Designing a minibinder against a Roadblock/LAMTOR2 domain protein

The target is a Roadblock/LAMTOR2 domain-containing protein from Nitrososphaera sp., possibly just one domain of it.

Target sequence: MSHAFVRYAEREFDGLCRRVCEMDDGILAVVISEGSELVGTCLRKGFPVPSKQKLATMLLQAEIVFSIARASEDFHGKARHAILRYANLDEHLFPISAEDRRMMIVSTRPEAMDAELIEKAASIAAAGKEHDKPVLEE

Starting design, a 64-residue minibinder: NIKLTPEQEAAQQKLVEHIVDDIVSNAKAAGTLTEEKISIFVDILVENFPGVTAEEVRQLVAER

The predicted pose of the binder on its target:
Amino acid sequence: MSHAFVRYAEREFDGLCRRVCEMDDGILAVVISEGSELVGTCLRKGFPVPSKQKLATMLLQAEIVFSIARASEDFHGKARHAILRYANLDEHLFPISAEDRRMMIVSTRPEAMDAELIEKAASIAAAGKEHDKPVLEE
Amino acid sequence: NIKLTPEQEAAQQKLVEHIVDDIVSNAKAAGTLTEEKISIFVDILVENFPGVTAEEVRQLVAER
Repeated sequence: MSHAFVRYAEREFDGLCRRVCEMDDGILAVVISEGSELVGTCLRKGFPVPSKQKLATMLLQAEIVFSIARASEDFHGKARHAILRYANLDEHLFPISAEDRRMMIVSTRPEAMDAELIEKAASIAAAGKEHDKPVLEE
Repeated sequence: NIKLTPEQEAAQQKLVEHIVDDIVSNAKAAGTLTEEKISIFVDILVENFPGVTAEEVRQLVAER
């Protein structure tokens, strides 16, 4: 193969990532992790692809951030969402399932997700798989 | 150059144990706990928690 391709076999959660990515042009990448492994992805054209080691570090860092937040759940109730705001990017963290220890990570342009989009993304994440509710709800 | 009080050290230890517990149990449940990931995880904790050592974190991981 003159252009070696790593065919990206569709992962179980790629469809869910695509649904979230398509919610808004400001959403640049969506990944789903399980135990700090990538189990779903959708990257908007032109979004940089991190190296394998950089991705592993980023997934672990996100999981650690949310683990810290969960340490206060006995006082504050269930942790549902976190935002890490960088100068050029916002990272939104959504827990998907406590049993499976999955997390959705949404990379956006700064301030691209308003409260309505955050709520919609959280709803999709709570479903934990591809869902037909957007077809029923316009 | 900031020294933690004994109370702060105990609180940090509890938090570090909580993080290790969560991360390791998630990775074991998913079948993804590898030495490569443990090494990265150890580095992150050592860099971000004053006084935490790689040996300490690895011992906590091994206990799970």

The site is a helical stretch of the target, including L60, E63, I64, S67 and R70, bordered by residues E34 to E37 and D100 to R102. Nothing here is measured in a lab: structures and outcomes alike are computed. Each candidate makes swaps in the current lead, the best binder so far, and is compared with it.

Q: After I40M and F41R, how well does this binder bind?

A: Probably less well than before, and it has no reliable pose. In the binder's second helix, I40 rests on target T57 and L60, and F41 on target I64. Arginine may put a charge where a greasy surface is needed, though methionine could also contribute. The starting design stays.

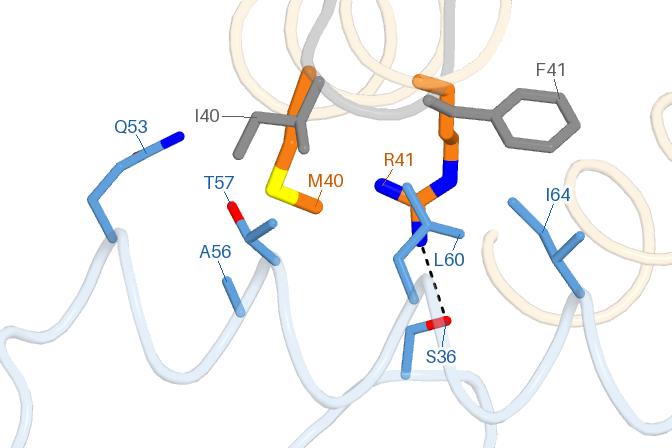
I40M and F41R near target T57, L60 and I64, with old side chains gray, new ones orange and target residues blue. Only one of the repeated predictions is pictured each time, with dashes for its possible hydrogen bonds; the description keeps to bonds found in a majority of the models.

Q: Would I23V and N26R tighten or loosen the grip on the target?

A: Tighten it, the prediction says, and this becomes the current lead. In the first helix, valine keeps isoleucine's contacts with target E63 and I64. Arginine gives up asparagine's hydrogen bonds to target E63 and R101, but bonds to the target's D100 backbone and lies against its R70, despite their like charges. Binder A29 also meets target R101. Arginine's reach may help, but neither swap is tested alone.

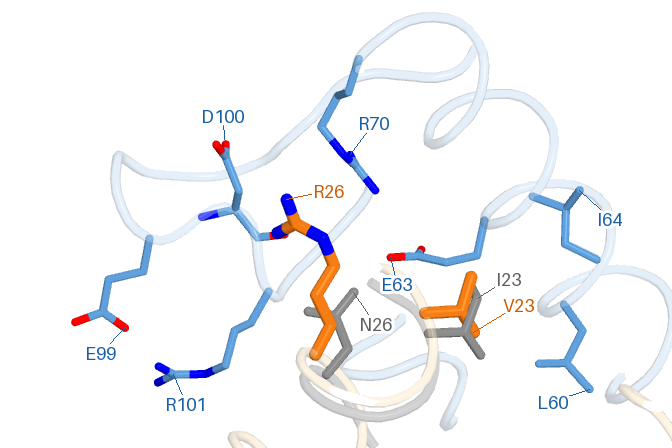
N26R and I23V near target E63, I64, R70, D100 and R101.

Q: Are S25E and K37I beneficial, detrimental or neutral?

A: Strongly detrimental in the prediction, so both are dropped. Binder S25 has no lasting contact. K37, in the second helix, forms a salt bridge with target E37 and a hydrogen bond to the target's G35 backbone. Isoleucine can make neither, but without a dependable pose the cause is uncertain.

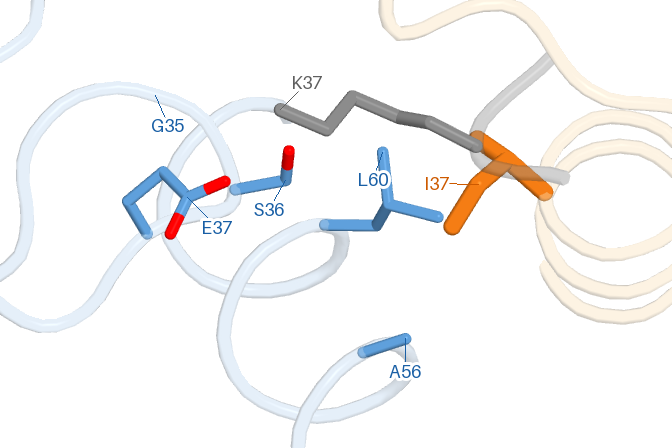
K37I near target G35, S36 and E37.

Q: What happens to binding if we go with H18Q and K37I?

A: Predicted binding gets weaker, no clear pose emerges, and the current lead stands. Besides the lysine, this removes a first-helix histidine that hydrogen-bonds to target S67 and touches target A71. Glutamine can hydrogen-bond too, but lacks the flat ring.

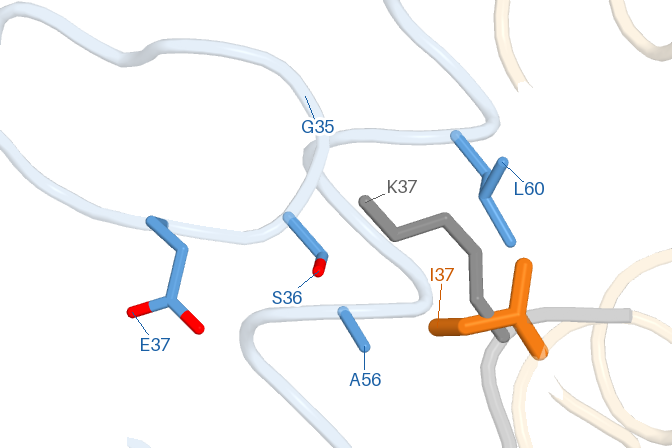
K37I beside target G35, E37 and L60.

Q: How do H18L, K37S and I44S rate as modifications?

A: Very harmful, most likely, and none is kept. The modelled placement is unreliable. Beyond changing the binder's histidine and lysine, this shrinks second-helix I44, which covers target T57, Q61 and I64. A small polar serine would probably leave that patch bare.

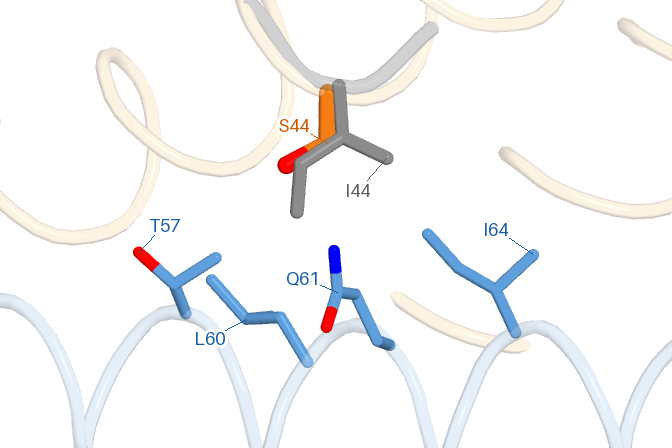
I44S, laid onto the earlier design's pose, near target T57, Q61 and I64.

Q: How does the R26Y and K37I variant fare against the current lead?

A: It is predicted to fare far worse and is discarded. Two positive binder side chains disappear, one bonded to the target's D100 backbone and one paired with its E37. Those losses may matter, but no trustworthy pose shows what replaces them.

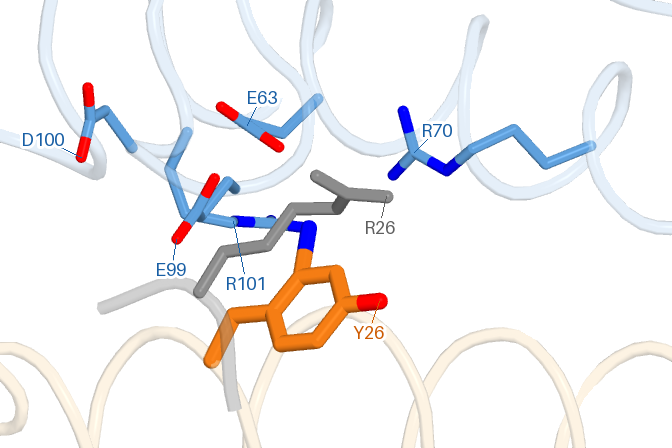
R26Y near target R70, D100 and R101.

Q: After I40L and L45A, how well does this binder bind?

A: Probably much less well, so the current lead stays. Leucine branches differently from isoleucine and may fit target T57 and L60 poorly. Binder L45 only grazes target I64, but might support the binder's own fold. With no settled pose, both ideas are guesses.

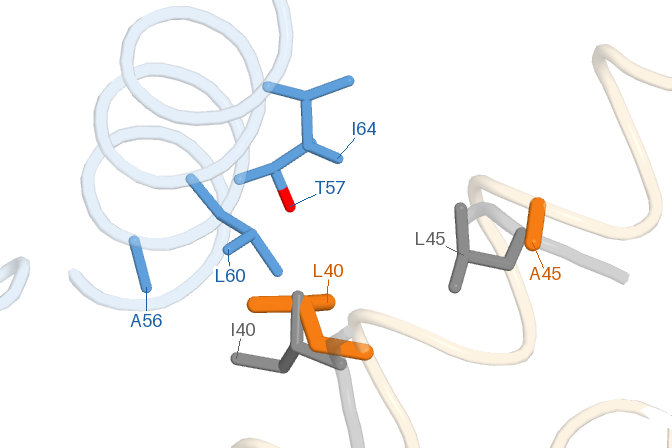
I40L and L45A near target T57, L60 and I64.

Q: Would D22Y and F41L tighten or loosen the grip?

A: Loosen it, by prediction, leaving the placement uncertain; neither is kept. In the first helix, D22 hydrogen-bonds to target S67 and forms a salt bridge with target R70, which tyrosine cannot replace. Leucine also offers target L60 and I64 less surface than phenylalanine.

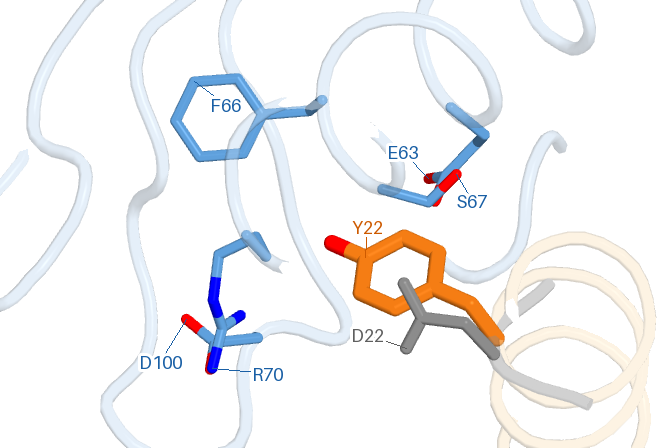
D22Y near target S67 and R70.

Q: Which label suits L15P, R26D and I44L: beneficial, detrimental or neutral?

A: Detrimental, as computed, and the current lead holds. Binder L15 just brushes target I68, but proline may disrupt the first helix. Aspartate brings negative charge near target E63 and D100, and leucine reshapes the contact with target I64. No firm pose separates these possibilities.

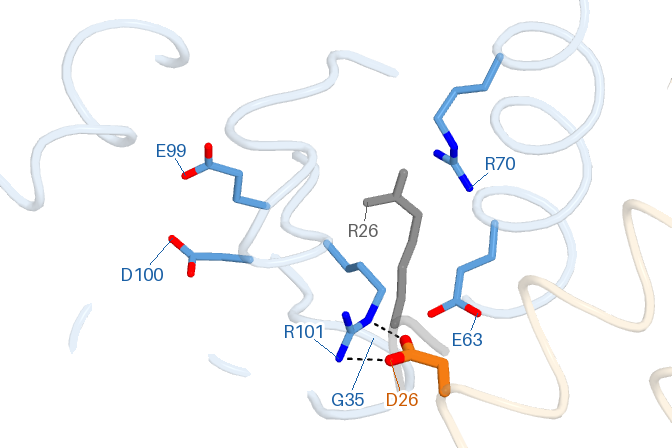
R26D near target E63, R70 and D100.

Q: What happens to binding with A29V and L45E?

A: It is expected to get much weaker, with no convincing pose, so both are dropped. Binder A29 touches target R101, and valine is bulkier and less suited to a helix. Glutamate puts a charge near the target's greasy I64.

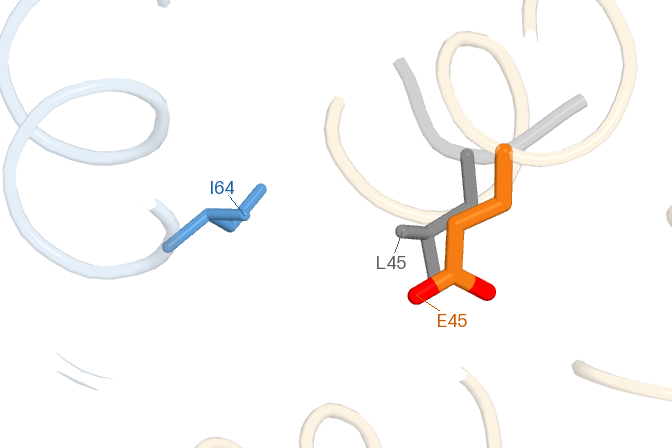
L45E, laid onto the earlier design's pose, near target I64.

Q: How would you rate L15F and A27Y?

A: Very harmful, most likely, and the current lead is unchanged. These first-helix positions make only glancing contact, with target I68 and G35 respectively. Either new ring might crowd its surroundings, but the pose is too uncertain to tell.

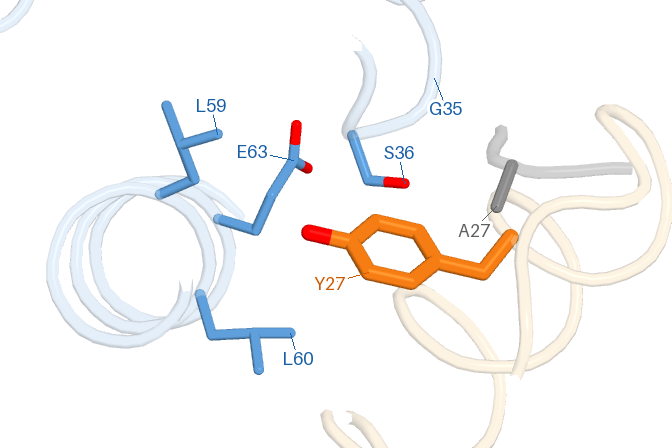
A27Y near target G35, S36, L60 and E63.

Q: How does the A27Y and K37I variant compare with the current lead?

A: It fares far better in the prediction and takes over. Tyrosine hydrogen-bonds to the target's G35 backbone and lies against its G35, S36, L60 and E63. Isoleucine trades the salt bridge to target E37 for packing on target S36 and L60. Binder R26 gains a salt bridge with target E63 and stops touching target R70, while binder T32 shifts its hydrogen bond from target G35 to S36.

Each swap has lost with other partners, so they may depend on each other. Perhaps removing the lysine makes room for tyrosine, which takes over its backbone bond.

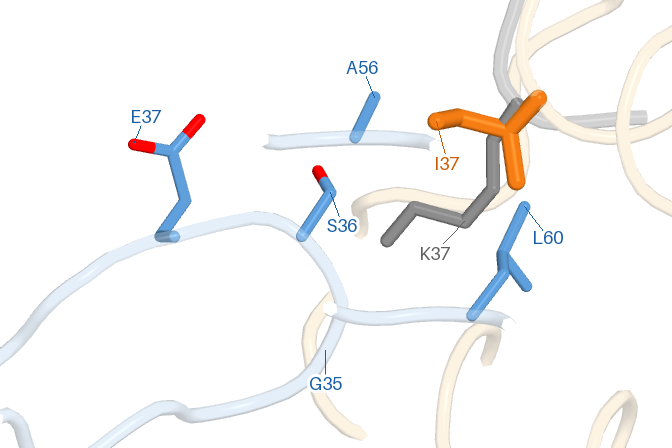
K37I near target S36, E37 and L60.

Q: After H18F, S25D and S39D, how well does this binder bind?

A: Probably better than before, and it becomes the current lead. Phenylalanine loses histidine's hydrogen bonds to target S67 but rests on target R70 and A71, where a flat ring may suit arginine's face. Binder I19, R26 and I44 gain contacts with target S67, R70 and Q61 respectively. Positions 25 and 39 of the binder make no lasting contact before or after, so contacts cannot explain any part the aspartates play.

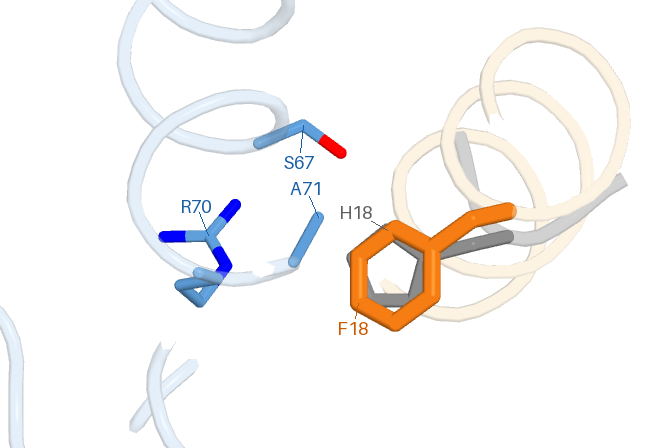
H18F near target S67, R70 and A71.

Q: Would F18L and L45Y tighten or loosen the grip?

A: Loosen it greatly, the prediction says, with no reliable pose; neither is kept. Leucine removes the ring from target R70 and A71. Tyrosine adds bulk where the binder scarcely reaches target I64, possibly disturbing its own packing.

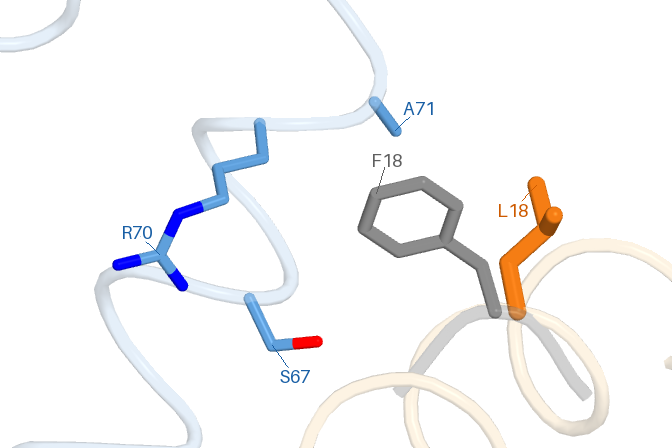
F18L near target R70 and A71.

Q: Are F18L and I19E beneficial, detrimental or neutral?

A: Strongly detrimental, as modelled, so the current lead stays. The ring goes again, and glutamate replaces a first-helix isoleucine seated on target I64, S67 and I68. Burying a charge there is probably costly, though no clear pose confirms it.

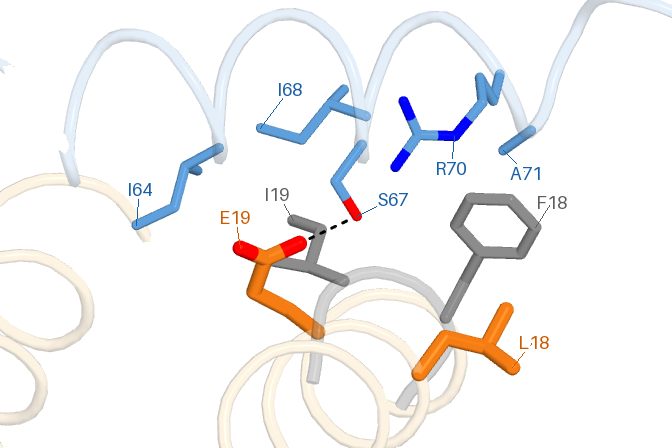
I19E and F18L near target I64, S67, I68 and A71.

Q: What happens if we go with R26N and Y27M?

A: Predicted binding gets much weaker, and both are dropped. Asparagine still hydrogen-bonds to target E63 and the R101 backbone, but loses the salt bridge and the contacts with target R70 and D100. Methionine touches only target G35, without tyrosine's hydrogen bond. Binder I19 and T32 also stop packing against target S67 and S36 respectively. The thinner interface plausibly explains the decline.

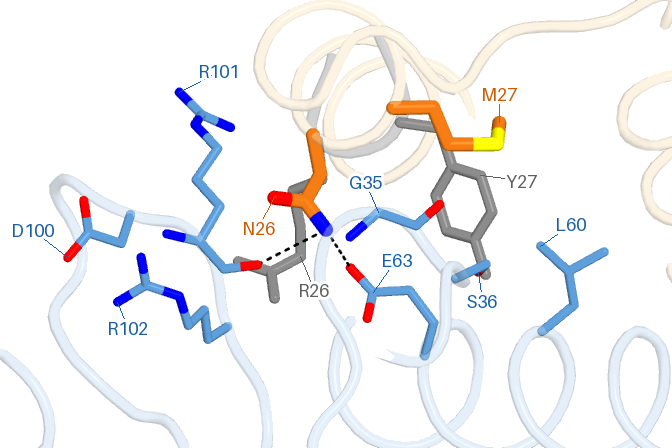
R26N and Y27M near target G35, L60, E63 and R101.

Q: How do R26M and F41Y rate?

A: Very harmful, most likely; the pose is doubtful and the current lead stands. Methionine cannot reproduce arginine's salt bridge with target E63 or its side-chain hydrogen bonding. Tyrosine brings a hydroxyl toward the target's nonpolar L60 and I64, perhaps with no partner.

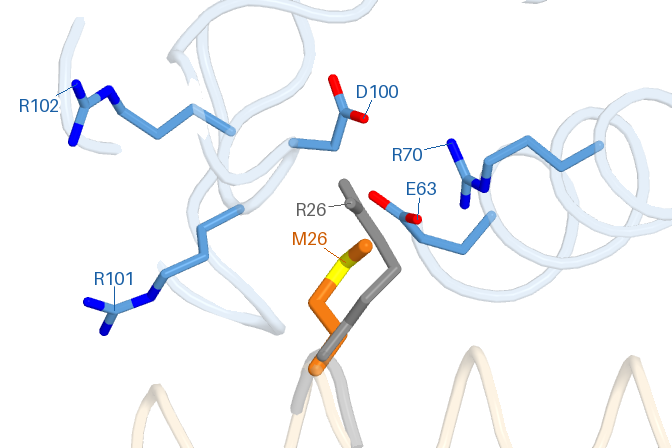
R26M near target E63, D100 and R101.

Q: How does the F18W, R26K and F41W variant fare?

A: Far worse, by prediction, without a settled pose, and it is discarded. Lysine keeps the charge but has fewer hydrogen-bond donors for the target's D100 and R101 backbone. The tryptophans may be too large against target A71 and I64.

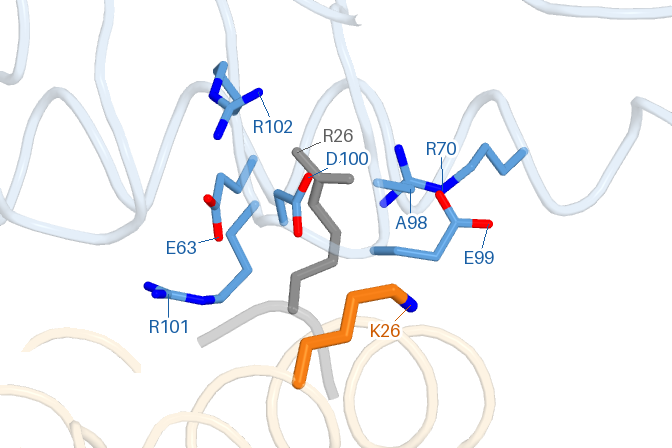
R26K near target E63, D100 and R101.

Q: After Y27L, E36K and L45V, how well does this binder bind?

A: Probably much less well, so none is kept. Leucine touches target G35 and L60, but loses tyrosine's hydrogen bond and its contacts with target S36 and E63. Lysine loses a faint contact with target Q53, and valine still grazes target I64. Binder T32 and F41 stop packing against target S36 and L60 respectively. Losing tyrosine is a plausible cause, though not an isolated one.

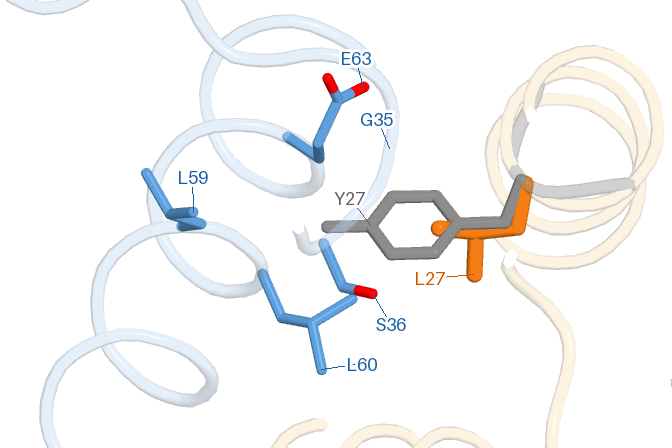
Y27L near target G35, S36, L60 and E63.

The best design carries H18F, I23V, S25D, N26R, A27Y, K37I and S39D. It is predicted to bind far better than the start, with a confidently modelled interface.

Final sequence: NIKLTPEQEAAQQKLVEFIVDDVVDRYKAAGTLTEEIIDIFVDILVENFPGVTAEEVRQLVAER

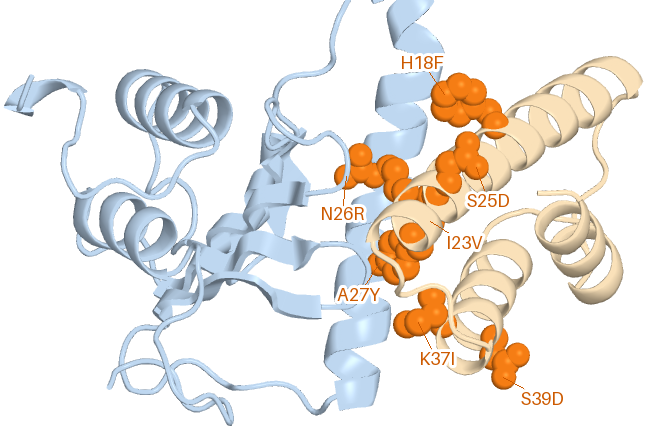
The whole final complex, with the target pale blue, the binder pale orange and side chains that differ from the start as orange spheres.

The predictions favor a nonpolar core, with binder I19, V23, I40, F41 and I44 covering the target helix around L60 and I64. At one edge they favor a phenylalanine at binder position 18, against target R70 and A71. At the other they favor binder Y27 and I37 together, against target S36 and L60, with the tyrosine bonding to the target's G35 backbone. Charge belongs where it has a partner: binder D22 with target R70, and binder R26 with target E63, its long side chain also reaching the target's D100 and R101 backbone.

They disfavor charged, small polar or oversized residues in the core, proline in the first helix, and replacing binder R26, Y27 or even the lightly touching L45. Every candidate combines swaps, so these preferences are inferences, and a swap that loses with one partner may win with another.